# Nanobody variants against a Carboxylicivirga pentapeptide repeat protein

The starting design is a 123-residue nanobody (VHH) that sits against loops of its target, a pentapeptide repeat-containing protein from Carboxylicivirga. All structures and binding outcomes here are predicted rather than measured.

Target sequence: MIRPYFEEQDYQGIDFTLEELSQGEYENCLFTNCKMAEICLSNHQFTDCQFINCDFSNAQITHTVFKDVRFKDCKLMGLQFNECNELFFSASFDNCQLPLASFYKRKLKNCAFINCQLHEVDFAECDLSKTKFVDCDLSNALFDNTNLSKVDMSSSYNFTIDPERNNINKAQFSNDQLIGLLGKYQLTVKQ

Starting design: EVQLLESGGGEVQPGGSLRLSCAASGFTVSDSLMSWYRQAPGKQREWVSTISVAGNTYYAESVKGRFTISRDNAKNTLYLQMSSLRAEDTAVYYCAKSRYPGRLFNREGDNYWGQGTLVTVKP

Predicted structure:
């Protein structure tokens, strides 16, 4: 079956919950102010695409291809990136909200999170050793059997990471967030 | 055995209010990620709201500001308080429990489901 190919298109202010986004391959396309909440993206491939101020909340991304994709100012609540196509997966997130998203068992070597809300994100069994985190809120994010070796977490906060269940060798942390490594002991920390 | 029983549906005028209940058995509601979904005639089931184990609440844009999810741990019951109801809210509403321990967000295929309760908003 021949899938449509779209290159260098600019999609502005389109409500794709009302106007179906054509199945196919999108290369070097820009999506700005688009609504994509709860739509099915399983037959869509995105390469070198940028999404600005788009709402993807609870979109179905099973088998979706994301290669060198950039999300800026996006709502990405509940997205199951653990179900997208893992071949060449690469995405950056700038000023995005990803509560309840999952990256379970993924290697995020070409991924960056900058100024993101990562509340309750599932990072269990991830390889994050080559992942960039800058100014991220990791409140209630799940780290279990996660490789965080050498990761710079020094500008990120509110995490709870059990050092006995995660690899934090040579990882960088800020002094005021070190208590997040001791959460399982329920310590009382006084000034 | 996990069981979920929805109630509180019915017919209501536009702008009215209803509170849906989901009585749970076989597990503790506060230990699971709990959700409400709805299915209008001829449409796919769609997500409405979720309350996490931590107690954080999340809403679909179509219901934000009008619906409130809550739970009562003593009664082991999930609630959906619906207000400012509109004709497009007409649907069968389903209670859902995550099949995984309560820290993972689940999609439709990873949930236990109730039988649903019908909400009809008059035109």
């Amino acid at each position: 079956m021949i899938r449509p190919y779209f290159e260098e298109q600019d999609y502005q202010g389109i409500d794709f919950t009302l106007e179906e986004l054509s199945q196919g391959e999108y290369e070097n396309c820009l999506f700005t102010n688009c609504k994509m909440a709860e739509i099915c993206l399983s037959n869509h491939q995105f390469t070198d695409c940028q999404f600005i101020n788009c709402d993807f909340s609870n979109a179905q991304i099973t088998h979706t291809v994301f290669k060198d994709v950039r999300f800026k100012d996006c709502k990405l609540m509940g997205l199951q990136f653990n179900e997208c196509n893992e071949l060449f997966f690469s995405a950056s997130f700038d000023n995005c909200q990803l509560p309840l998203a999952s990256f379970y068992k993924r290697k995020l070597k070409n991924c960056a999170f900058i100024n993101c809300q990562l509340h309750e994100v599932d990072f269990a069994e991830c390889d994050l050793s080559k992942t960039k985190f800058v100014d991220c809120d990791l409140s209630n994010a799940l780290f279990d059997n996660t490789n965080l070796s050498k990761v710079d977490m020094s500008s990120s906060y509110n995490f709870t990471i059990d050092p006995e269940r995660n690899n934090i060798n040579k990882a960088q942390f800020s002094n005021d967030q070190l208590i997040g490594l001791l959460g399982k002991y329920q310590l009382t920390v006084k000034q | 055995e996990v069981q979920l029983l929805e109630s509180g549906g019915g017919e209501v005028q536009p702008g009215g209010s209803l509170r849906l209940s989901c009585a749970a058995s076989g597990f503790t509601v506060s230990d699971s990620l709990m959700s409400w979904y709805r299915q209008a005639p001829g449409k796919q089931r769609e997500w409405v709201s979720t309350i996490s184990v931590a107690g954080n609440t999340y809403y679909a844009e179509s219901v934000k500001g009008r619906f409130t999810i809550s739970r009562d741990n003593a009664k082991n019951t999930l609630y959906l308080q619906m207000s400012s109801l509109r004709a497009e809210d007409t649907a069968v509403y389903y209670c859902a429990k995550s099949r995984y321990p309560g820290r993972l967000f689940n999609r439709e295929g990873d949930n236990y489901w109730g039988q649903g309760t019908l909400v009809t908003v008059k035109p």

Residues are numbered sequentially along each chain, not by an antibody scheme. In the binder's CDR2 loop, S52, N56 and Y58 hydrogen bond to target E120, and Y58 also lies against target M77, P99 and L100. Binder L33, in CDR1, rests on that same leucine.

In the binder's framework, W47 covers target M77 and makes a backbone hydrogen bond with target E38. Binder E61 forms a salt bridge with target K75, while binder K64 puts a like charge near that lysine.

## CDR2 at target M77, P99, L100 and E120

Given Y58S, the binder is predicted to bind worse than the starting design. Serine keeps a hydroxyl but lacks the ring that spans target M77, P99 and L100, and it is probably too short to reach E120. The mutant has no reliable modelled placement and is dropped.

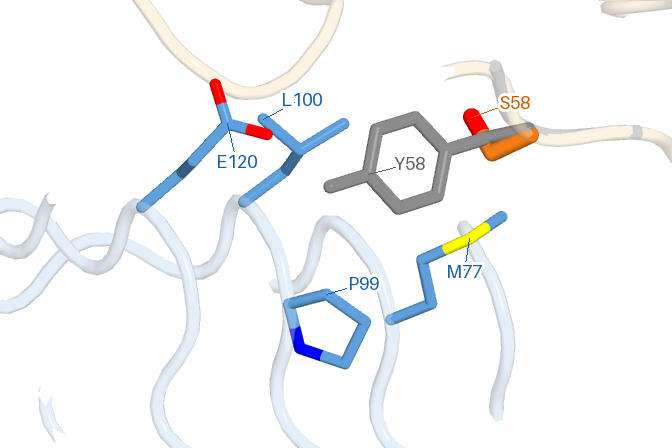
Y58S is laid onto the earlier pose, with the old side chain gray, the new one orange and target M77, P99, L100 and E120 blue. In every panel, a dashed line is a polar contact in that particular model; a bond that most other predictions lack is treated as absent in the text.

The S52Y and Y58Q mutant is predicted to bind less tightly than the start, still the best design so far. Both original residues hydrogen bond to target E120, and the swaps add bulk at 52 while removing the ring at 58. No trustworthy pose emerges, and the two effects cannot be separated.

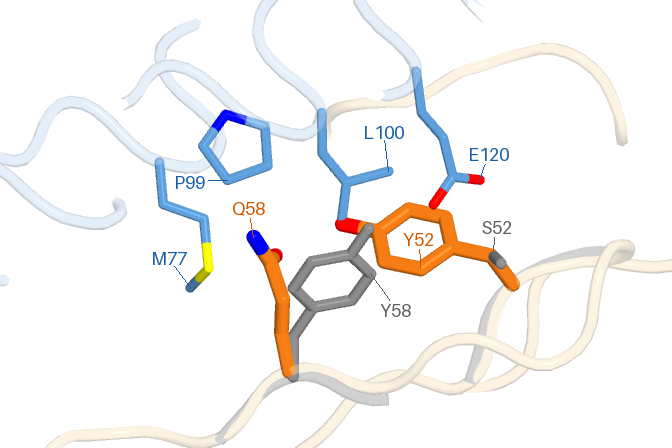
S52Y and Y58Q are laid onto the earlier pose beside target M77, P99, L100 and E120.

After Y58D, the computed affinity is lower. Aspartate would bring a negative charge near target E120 and offer little to the nonpolar patch that tyrosine covers. This is an inference, since the mutant's position is uncertain, and Y58 stays.

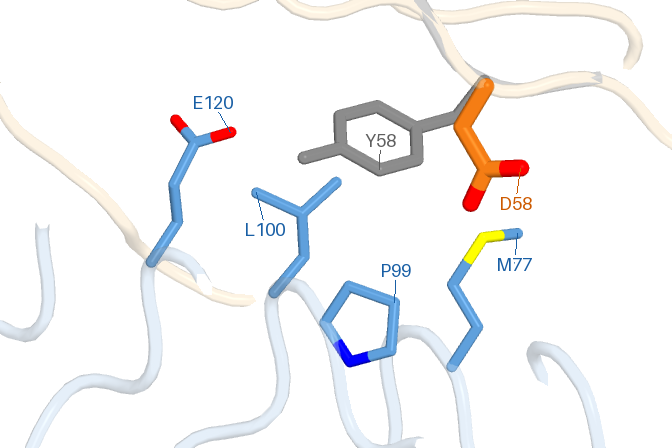
Y58D is superposed on the earlier pose near target M77, P99, L100 and E120.

The binder with N56T and Y58S is a weaker predicted hit than the start. Both swaps replace hydrogen bond partners of target E120, and the new contacts are unresolved. Y58S is unfavorable alone, so this says little about threonine at 56.

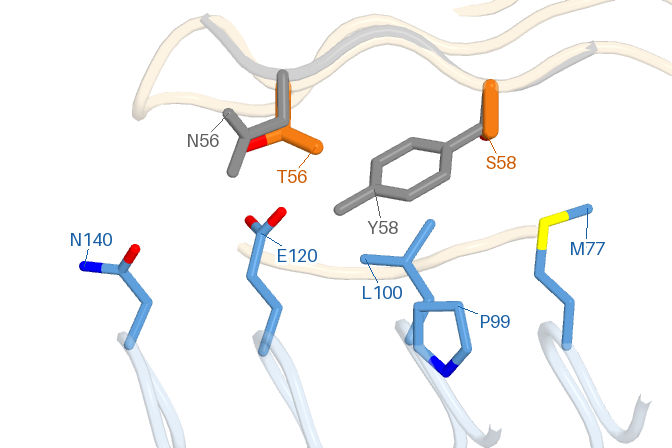
N56T and Y58S appear on the earlier pose with target M77, P99, L100, E120 and N140.

## CDR2 and the CDR3 edge near target Q60

With N56K and R107W, predicted binding stays about where it was. Binder K56 loses the asparagine's hydrogen bond to target E120 and only grazes E120, S139 and N140. In CDR3, W107 lies against target E38 and Q60, where arginine only brushed Q60. A gain may offset a loss, and neither swap is kept.

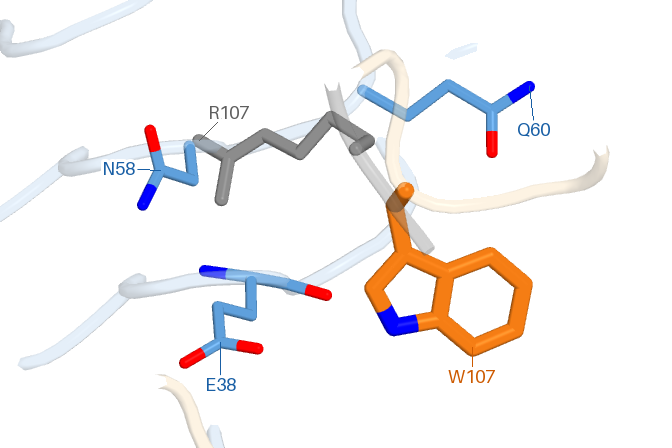
R107W is shown by target E38, N58 and Q60, with the old binder laid onto the new pose.

If the binder is given Y58L, it is predicted to bind worse. Leucine is hydrophobic, but it has neither tyrosine's flat face for target M77, P99 and L100 nor its hydroxyl for E120. The mutant finds no convincing pose, which suggests that nonpolar character alone is not enough.

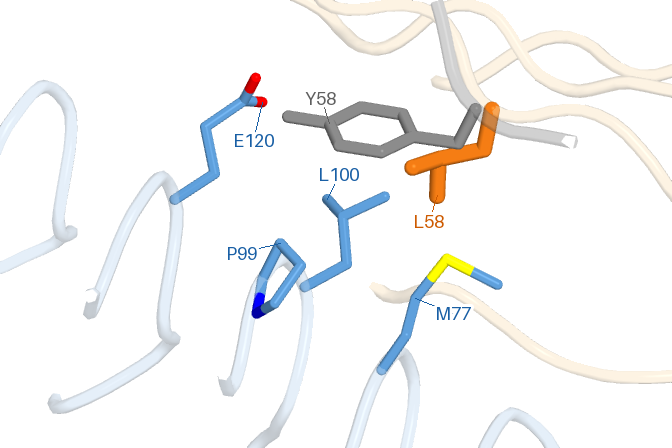
Y58L is shown with target M77, P99, L100 and E120.

The S52H mutant is expected to bind less tightly than the start. Serine gives target E120 a hydrogen bond from a very short side chain. Histidine can also donate one, but its ring may not fit there; the modelled complex is too uncertain to confirm this.

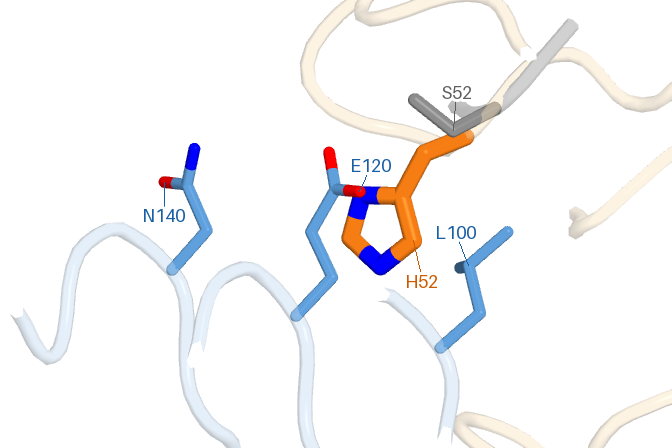
S52H is shown beside target L100, E120 and N140.

After Y58R and Y59L, predicted affinity is lower. Arginine could in principle pair with target E120, yet the mutant cannot be placed reliably. Binder Y59 has no lasting target contact, so losing the Y58 ring is the likelier cause, though Y59L may contribute.

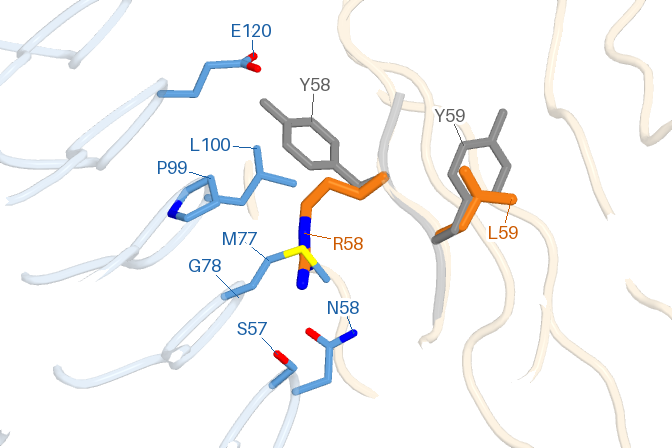
Y58R and Y59L are laid onto the earlier pose near target N58, M77, P99, L100 and E120.

The binder with S52N is a weaker predicted hit, and the start remains the best design so far. No dependable pose shows whether the hydrogen bond to target E120 survives. Asparagine, like histidine, is polar but larger than serine, so this position appears to need a compact donor.

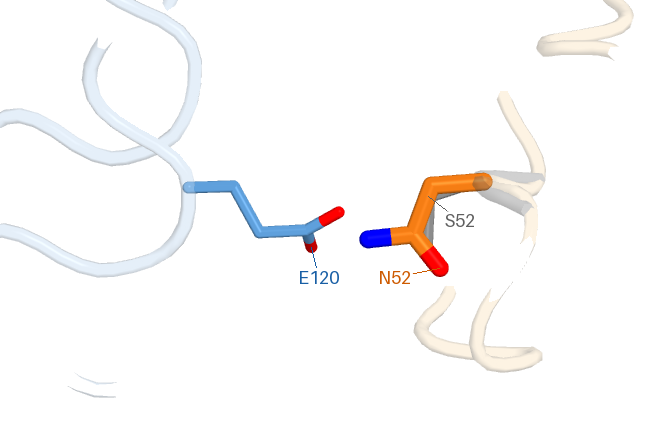
S52N is superposed on the earlier pose next to target E120.

## The CDRs around target N58 and L100

With V53T and N106L, computed binding is essentially unchanged. Binder position 53, in CDR2, has no steady contact as either valine or threonine. In CDR3, L106 settles against target N58, where asparagine had no lasting contact. That extra packing brings the pair no evident benefit, and neither swap is retained.

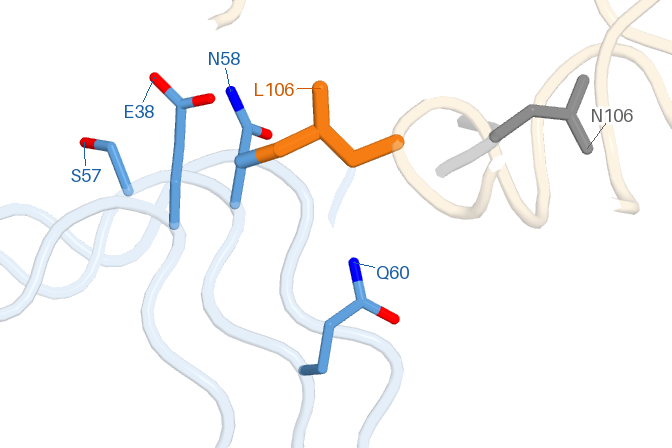
N106L is shown near target E38, S57, N58 and Q60, with the old binder laid onto the new pose.

Given L33V and L104K, the binder is expected to bind worse. The shorter valine may fail to reach target L100, and lysine adds a charge at a CDR3 position with no stable contact in the start. The mutant's placement is unclear, and either swap could be responsible.

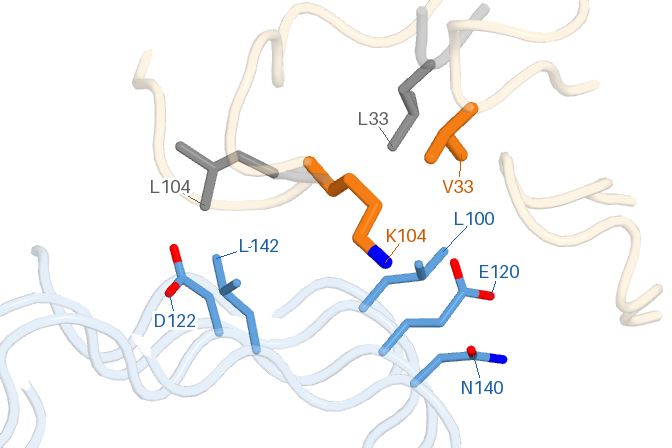
L33V and L104K are shown with target L100, E120, D122, N140 and L142.

## CDR2 and CDR3 around target E120, N140 and L142

The A54V and R107M mutant is predicted to bind more tightly than the start. In CDR2, alanine only skims target E120 and N140, whereas the branched valine packs against both. Binder position 107 loses its charge but still just brushes target Q60. The contacts point to valine filling a gap, though neither swap is tested alone. Both carry forward in the best design so far.

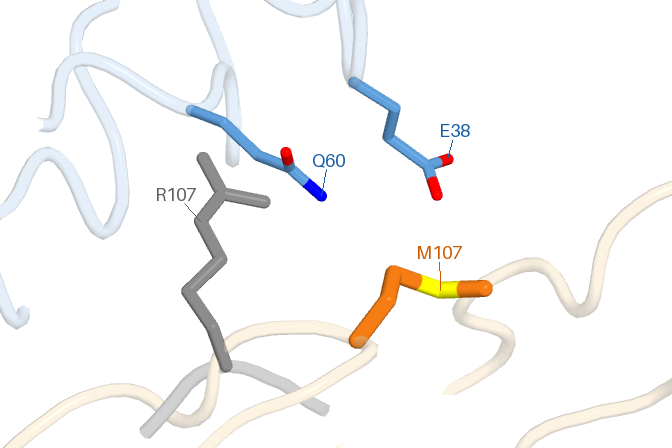
R107M is shown by target E38 and Q60, with the old binder laid onto the new pose.

After G102R, computed affinity is higher than for that double mutant. Glycine at this CDR3 position makes no steady contact, while arginine hydrogen bonds to the backbone of target E120 and lies along target L142. Its long nonpolar stem and polar tip plausibly suit this mixed surface. Binder L104 also gains packing against target M77, and the swap is kept.

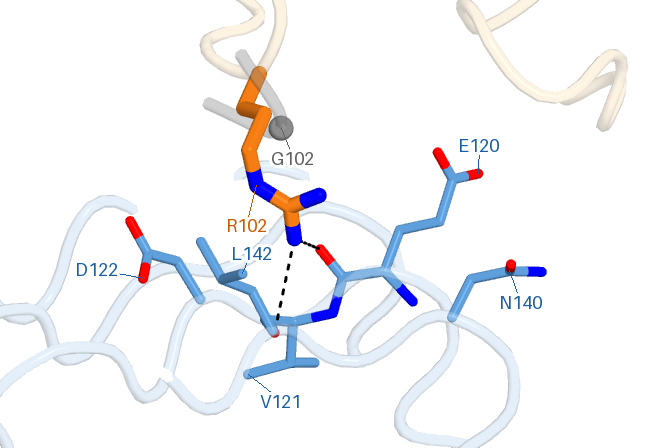
G102R is shown with target E120, V121, D122, N140 and L142.

The binder with N56S is predicted to be comparable to the best design so far. Serine keeps the hydrogen bond to target E120 but gives up asparagine's packing there. Elsewhere, binder F105 gains contact with target G78 as binder L104 leaves target M77. Position 56 seems fairly tolerant, and N56 stays.

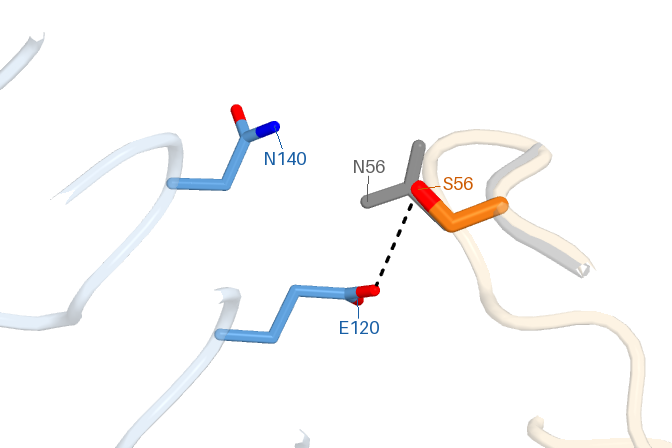
N56S is shown beside target E120 and N140.

With R102Y, predicted binding goes down. Tyrosine still rests on target L142 but loses the hydrogen bond to the E120 backbone. That bond, or a positive charge near an acidic residue, may explain why the predictions put arginine ahead of both tyrosine and glycine. R102 is retained.

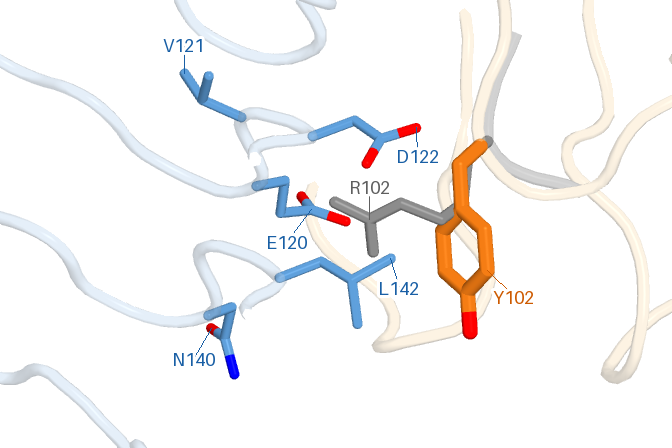
R102Y is shown with target E120, V121, D122, N140 and L142.

## CDR3 near target N58 and Q80

If the binder is given N106Q, it is predicted to bind about as well as the best design so far. Asparagine only grazes target N58 and Q60, while the longer glutamine hydrogen bonds to the backbone of target A59 and G78. The cost of shedding water and fixing a flexible side chain may cancel the gain. The swap is not kept.

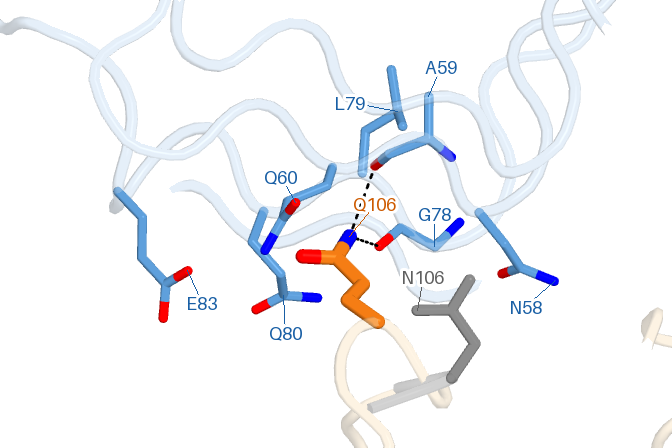
N106Q is shown among target N58, A59, Q60, G78 and Q80.

The F105P mutant is expected to bind more tightly than the best design so far. Phenylalanine makes only glancing contact with target N58, whereas P105 makes a backbone hydrogen bond to it, perhaps because proline holds the loop in a suitable shape. Binder K64 no longer sits near the like charge of target K75. The swap is kept, even though binder R102 and M107 lose their packing against target L142 and Q60, respectively.

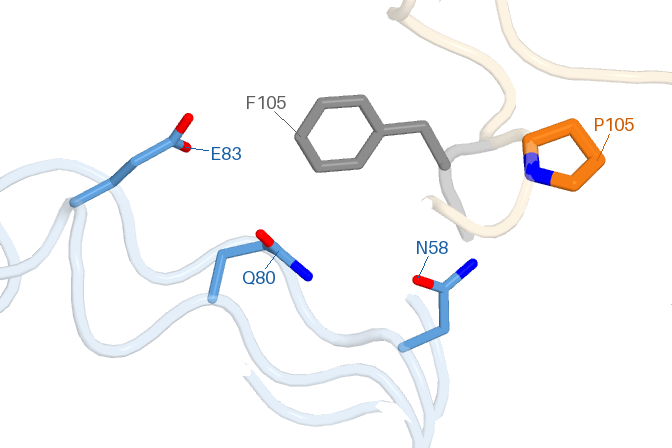
F105P is shown with target N58, Q80 and E83.

## The whole interface

The best design overall carries A54V, G102R, F105P and R107M. It is predicted to bind far better than the start, with a confidently modelled interface.

Final design: EVQLLESGGGEVQPGGSLRLSCAASGFTVSDSLMSWYRQAPGKQREWVSTISVVGNTYYAESVKGRFTISRDNAKNTLYLQMSSLRAEDTAVYYCAKSRYPRRLPNMEGDNYWGQGTLVTVKP

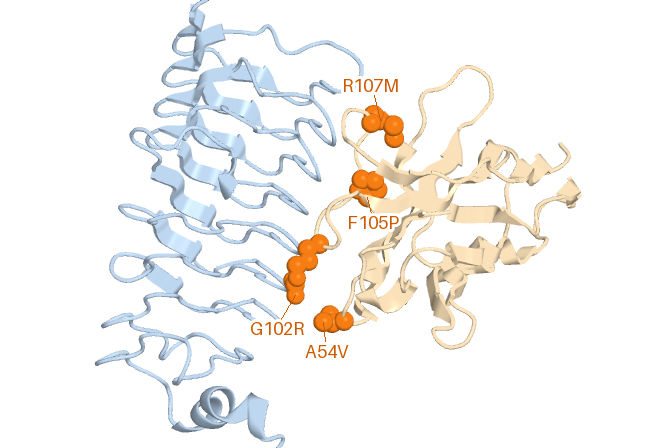
The final complex shows the target in pale blue, the binder in pale orange and the side chains that differ from the start as orange spheres.

The predictions favor a binder whose CDR2 surrounds target E120. That means tyrosine at 58, joining a hydrogen bond to packing on target M77, P99 and L100, and a small donor such as serine at 52. Asparagine or serine serves at 56, and valine probably helps at 54. Binder L33 and W47 add nonpolar cover for target L100 and M77.

In CDR3, the predictions favor proline at 105, for its backbone bond to target N58, and arginine at 102, although R102 is not among the final model's main contacts. Between them, binder R103 lies against target Q80 and forms a salt bridge with target E83, while the hydrophobic L104 packs against target N58, M77 and L100.

The predictions disfavor replacing binder Y58, enlarging S52, exchanging R102 for tyrosine, and combining L33V with L104K. Extra contacts at binder position 106 bring no clear predicted gain.